# Mutating a nanobody against host attachment protein

The target was host attachment protein from Alphaproteobacteria.

Target sequence, possibly a single domain: MTTGPDREMWIVAADGGKALIYRNNGFDDLPDLRLVDAEDENVPPNREIFTDKPGRRADDGHGYSAMEQDDAHQREEERFLKDLAERLSDAAYKKKIERLIIFAPDRALGILRDNLDHAEPITEHMVNVDVVNEPADKLTARVKTVLAKG

Starting nanobody, numbered sequentially rather than by an antibody scheme: QVQLQESGGGLVQAGGSLRLSCTVSGRSISRHGFGWFRQAAGKGREFVAAMRWSSGSTYHTDSVKGRFTISKDSAKNTMYLQMNSLKPEDTAVYYCAHILLLLLGGDERYVSNWGQGTQVTVSS

All structures and outcomes below were computed, and none was confirmed by experiment.

## CDR2 and CDR3 at the target's charged surface

The first variant carried W53K in CDR2, and predicted binding was much stronger. The tryptophan had made no lasting contact with the target, whereas the lysine lay against target E39 and formed salt bridges with E39 and D83. A flexible, positively charged side chain probably suited these acidic residues. CDR1 adjusted too: binder H32 gained a hydrogen bond to target E86, binder R31 left target E39 and E41 for R79, and binder S30 lost its hydrogen bond to target D83. This variant became the working design.

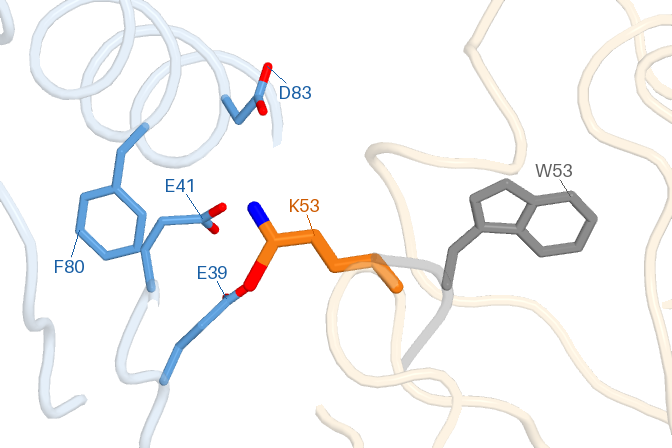
W53K beside target E39, E41, F80 and D83, with the old side chain in gray, the new one in orange and target residues in blue. The close-ups each come from a single predicted structure, whose polar contacts are dashed; only those that persist from model to model count as bonds in the text.

With S112D in CDR3, computed binding fell sharply. The serine had only grazed target K94 and K96. An aspartate might have been expected to pair with those lysines, but the variant could not be placed reliably on the target. Repulsion from nearby target D90 was one possible cause. S112 stayed.

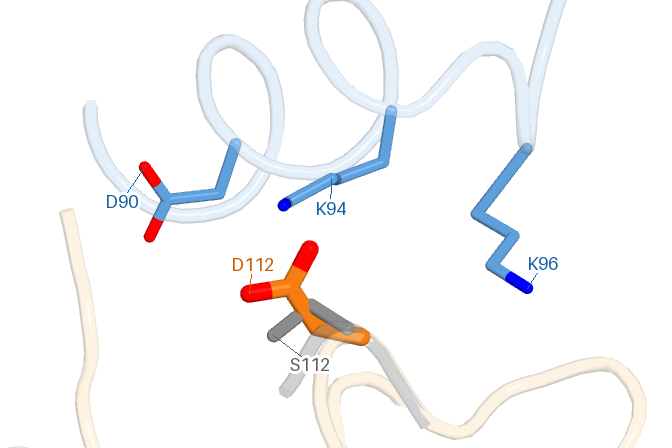
S112D with target D90, K94 and K96.

The next variant combined L102H and Y110W in CDR3 and ranked higher. Where L102 had merely brushed target D37, the histidine hydrogen-bonded to it through both backbone and side chain. The tryptophan gave up the tyrosine's hydrogen bonds to target E8 and R23, but kept the packing on E8 and W10 and extended it to R23 and K96. Binder H32 also came to rest against target R87. The polar pairing, the broader ring or both could have helped, since neither mutation was tried alone. Both were carried forward.

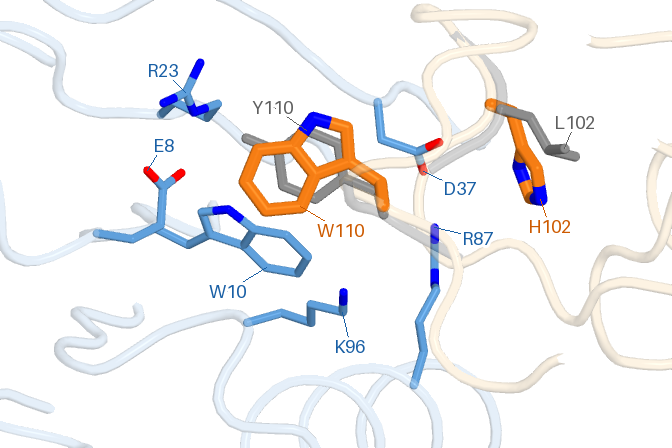
L102H and Y110W among target E8, W10, R23, D37 and K96.

## CDR1 and CDR2 beside the target's helical face

R27L in CDR1 was predicted to be very harmful. The arginine had leaned on target E86 and formed a salt bridge with D90. Leucine could offer packing but no charge, so losing that salt bridge was a plausible cause, although the variant gave no dependable complex to inspect. The working design kept R27.

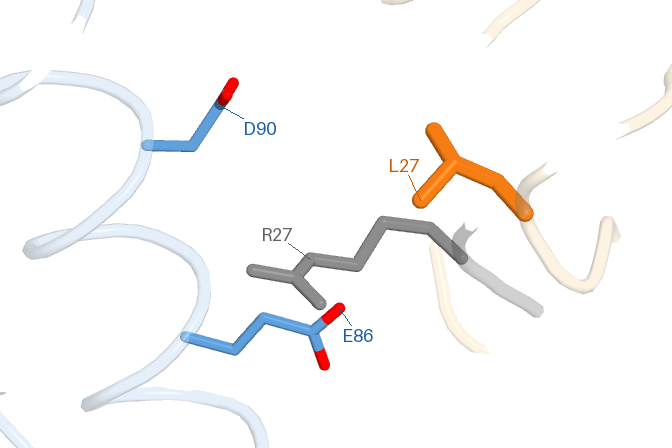
R27L next to target E86 and D90.

Restoring the original CDR2 residue with K53W made predicted binding much weaker. By this stage the lysine formed salt bridges with target E39, E41 and D83, linking the end of a strand to a helix. With tryptophan, the binder's placement became uncertain. The exchange had now been made in both directions, and both results suggested that this acidic cluster favored a positive partner. K53 was retained.

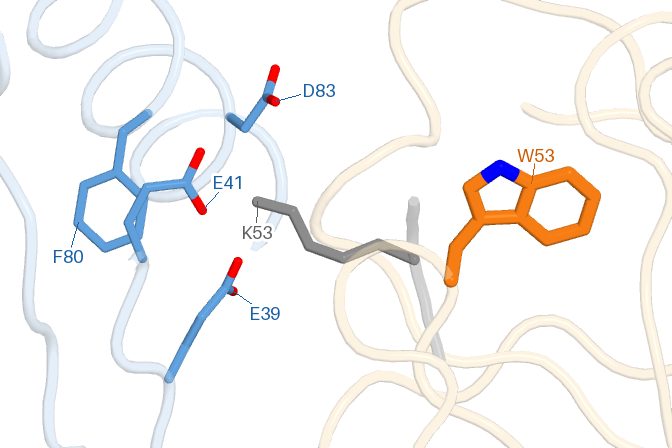
K53W with target E39, E41, F80 and D83.

## CDR3 and CDR1 along the helical face

The L100Y variant, altered in CDR3, ranked far lower. The leucine had nestled against target A91 and K96 while its backbone hydrogen-bonded to target R87. No trustworthy arrangement emerged for the tyrosine variant, but a longer, rigid ring may have fitted poorly where a branched aliphatic side chain had sat. The mutation was dropped.

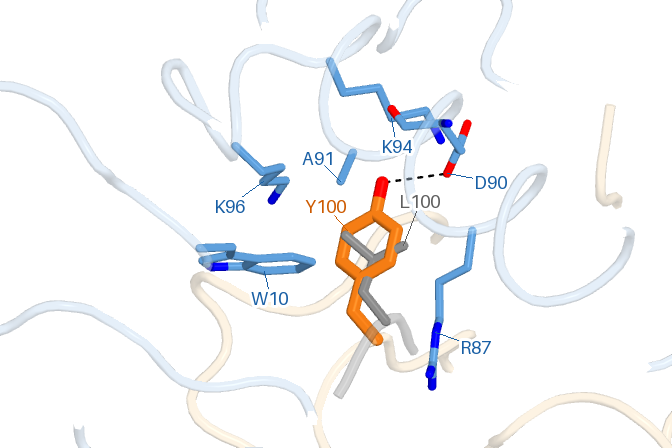
L100Y among target W10, R87, A91 and K96.

L100F also lowered computed binding greatly. Phenylalanine lacks the hydroxyl of tyrosine, so that polar group alone could not account for both results. Ring size or shape near target A91 and K96 was the likelier problem, though this complex was also too uncertain to show it. L100 remained.

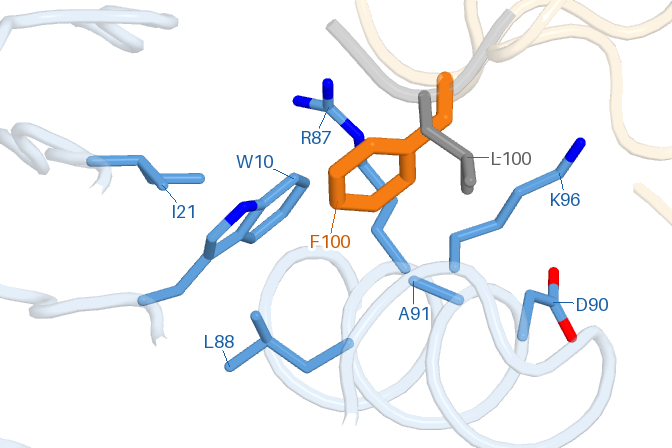
L100F with target W10, I21, R87, A91 and K96.

In CDR1, the charge reversal R31E gave far weaker predicted binding. The arginine had packed against target R79 and D83 and formed a salt bridge with D83. Glutamate might have relieved the like-charge encounter with R79, but would have created another with D83. The variant had no reliable binding geometry, so it could only be inferred that matching the acid mattered more. R31 was kept.

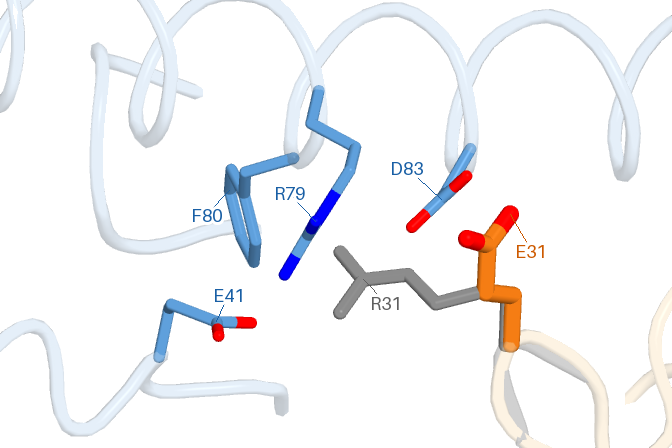
R31E, laid onto the earlier design's pose, with target E41, R79, F80 and D83.

H98Y in CDR3 was predicted to be helpful. The histidine had simply rested against target D90, and the tyrosine preserved that packing while adding a hydrogen bond to the same residue. Its longer reach and hydroxyl donor probably suited the carboxylate. Meanwhile, binder H32 shifted its packing from target E86 and R87 to D83. The mutation joined the working design.

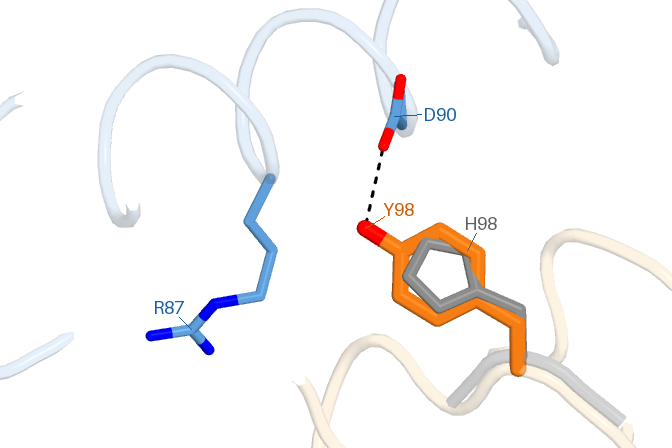
H98Y beside target R87 and D90.

## The target's strands

L104I in CDR3 left computed binding about level. Leucine and isoleucine both lay against target V36, which suggested that this hydrophobic contact was insensitive to where the side chain branched. The working design retained L104.

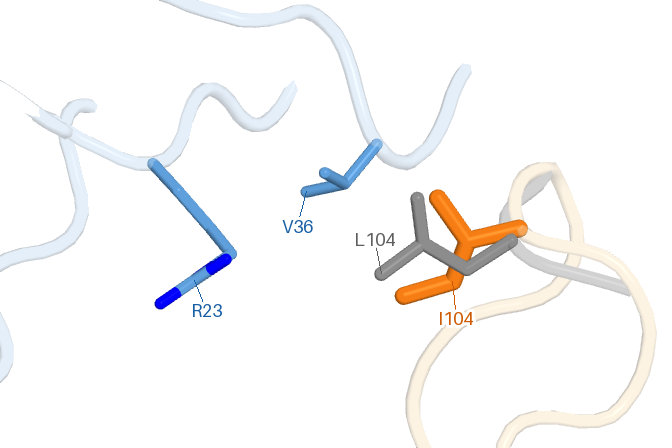
L104I with target R23 and V36.

The CDR2 mutation S54A was predicted to be harmless, with no clear gain. Serine had packed against target E39, and alanine made only a glancing contact there. The hydroxyl apparently contributed little, and the mutation was not carried forward.

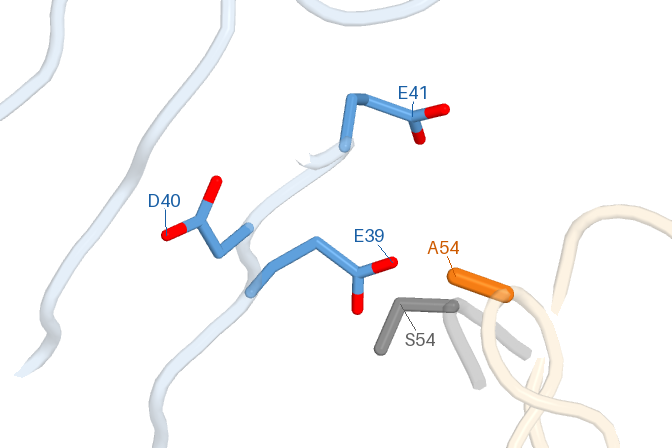
S54A near target E39, D40 and E41.

When L101Y was introduced in CDR3, predicted binding became much weaker. The leucine had occupied a hydrophobic patch formed by target W10, I21 and V36. Tyrosine still touched W10, but met D37 instead of I21 and V36, and the binder shifted on the target. Binder H102 and V111 lost their backbone hydrogen bonds to target D37 and K96, respectively, and binder L104 parted from target V36. The larger, more polar ring seemed to have displaced the loop around it. L101 stayed.

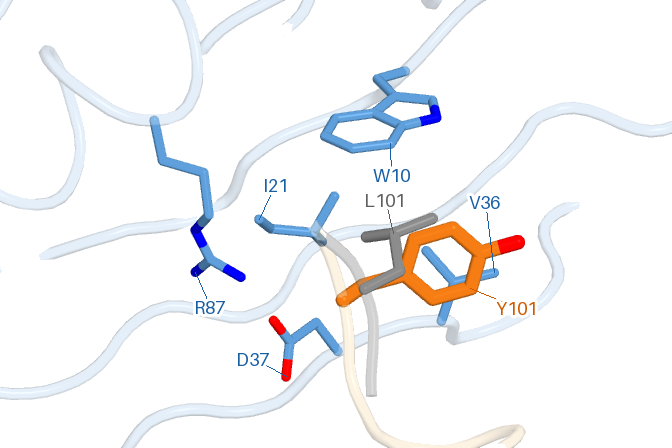
L101Y among target W10, I21, V36 and D37.

## CDR3 between helix and strands

L100W sent computed binding steeply down. In the working design, the leucine now packed against target R87 as well as A91 and K96, and kept its backbone hydrogen bond to R87. The tryptophan variant could not be positioned with confidence. Its outcome fitted the idea that this site accommodated aromatic bulk poorly, and it was set aside.

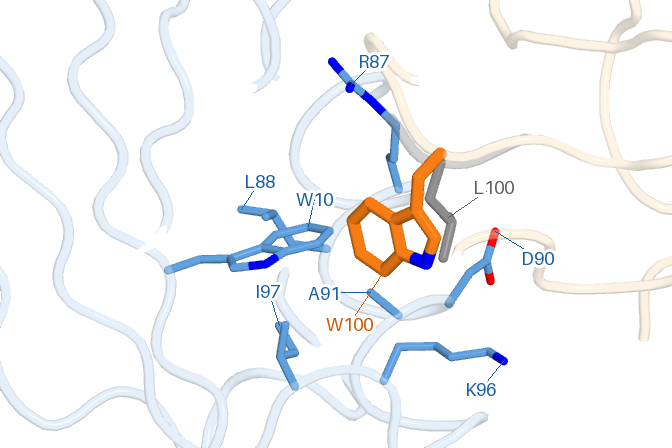
L100W, laid onto the earlier design's pose, with target W10, R87, A91 and K96.

The L103I variant ranked about the same as the working design. Either side chain lay along target L35, V36 and D37, and the hydrogen bond between the binder's backbone and that of V36 persisted. Such a bond requires no particular side chain, which may have explained the tolerance. Binder R52 lost its hydrogen bond to the backbone of target A38 at no evident cost. L103 was retained.

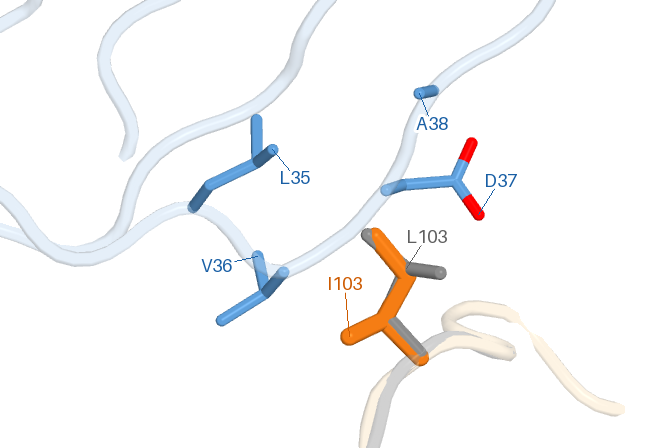
L103I alongside target L35, V36, D37 and A38.

L100F was then tried on the working design containing Y98, and it ranked far lower. This time the contacts could be read. The ring kept target A91 and K96 and reached D90 and K94, but lacked the leucine's packing and backbone hydrogen bond at R87. Target K96 also lost its backbone hydrogen bonds with binder R109 and V111 and its packing with binder W110. The ring's new contacts apparently came at the expense of the rest of CDR3, and L100 was kept.

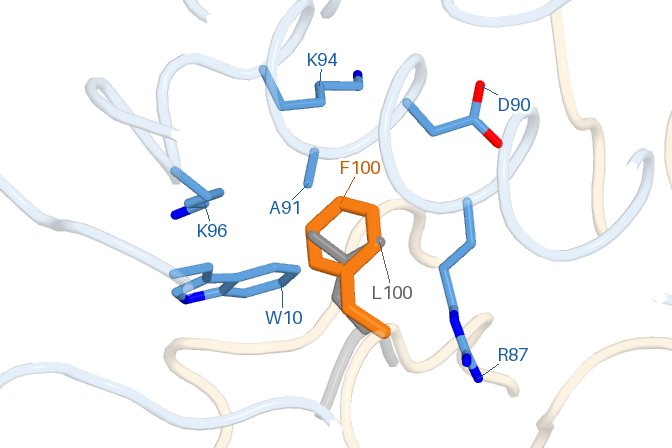
L100F with target R87, D90, A91, K94 and K96.

Together, L101I and S112L weakened predicted binding. Isoleucine held on to target W10 and V36 but no longer reached I21. Leucine at 112 packed against target D90, A91, K94 and K96, a surface the serine had hardly touched. Elsewhere, binder L100 traded target K96 for W10, binder H102 lost its backbone hydrogen bond to target D37, and binder L103 left target L35. A poorer fit at 101 or crowding from 112 could have disturbed the loop, but their effects could not be separated. Neither mutation was adopted.

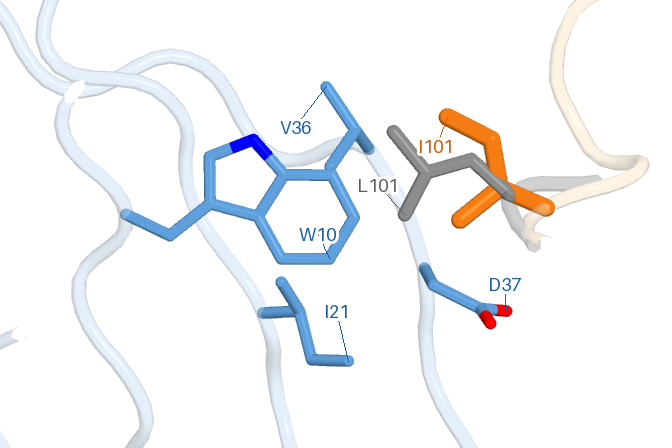
L101I with target W10, I21, V36 and D37.

## The whole interface

The best design carried W53K, H98Y, L102H and Y110W. It ranked far higher than the starting nanobody, and its interface was predicted with confidence.

Final sequence: QVQLQESGGGLVQAGGSLRLSCTVSGRSISRHGFGWFRQAAGKGREFVAAMRKSSGSTYHTDSVKGRFTISKDSAKNTMYLQMNSLKPEDTAVYYCAYILLHLLGGDERWVSNWGQGTQVTVSS

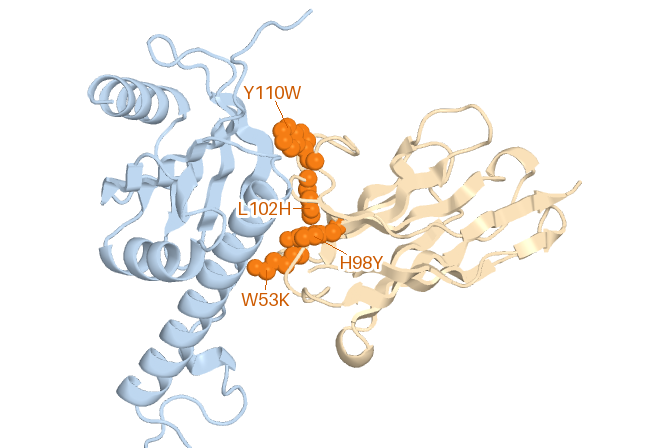
The final complex, with the target in pale blue, the binder in pale orange and side chains that differ from the start as orange spheres.

The predictions favored a binder with an aliphatic center in CDR3. L100 sat against target R87, A91 and K96, and L101 covered target W10, I21 and V36. Binder positions 103 and 104 followed the strand around target V36, and each accepted leucine or isoleucine. Around this center, the favored residues were a hydrogen-bonding tyrosine at 98, facing target D90, and the jointly tested H102 and W110, the former at target D37 and the latter across E8, W10, R23 and K96.

In CDR1 and CDR2, the predictions favored positive side chains opposite the target's acids: lysine at 53 for E39, E41 and D83, arginine at 27 for D90, and arginine at 31 beside D83. They argued against aromatic rings at binder position 100, tyrosine at 101, aspartate at 112, and removing or reversing those positive charges.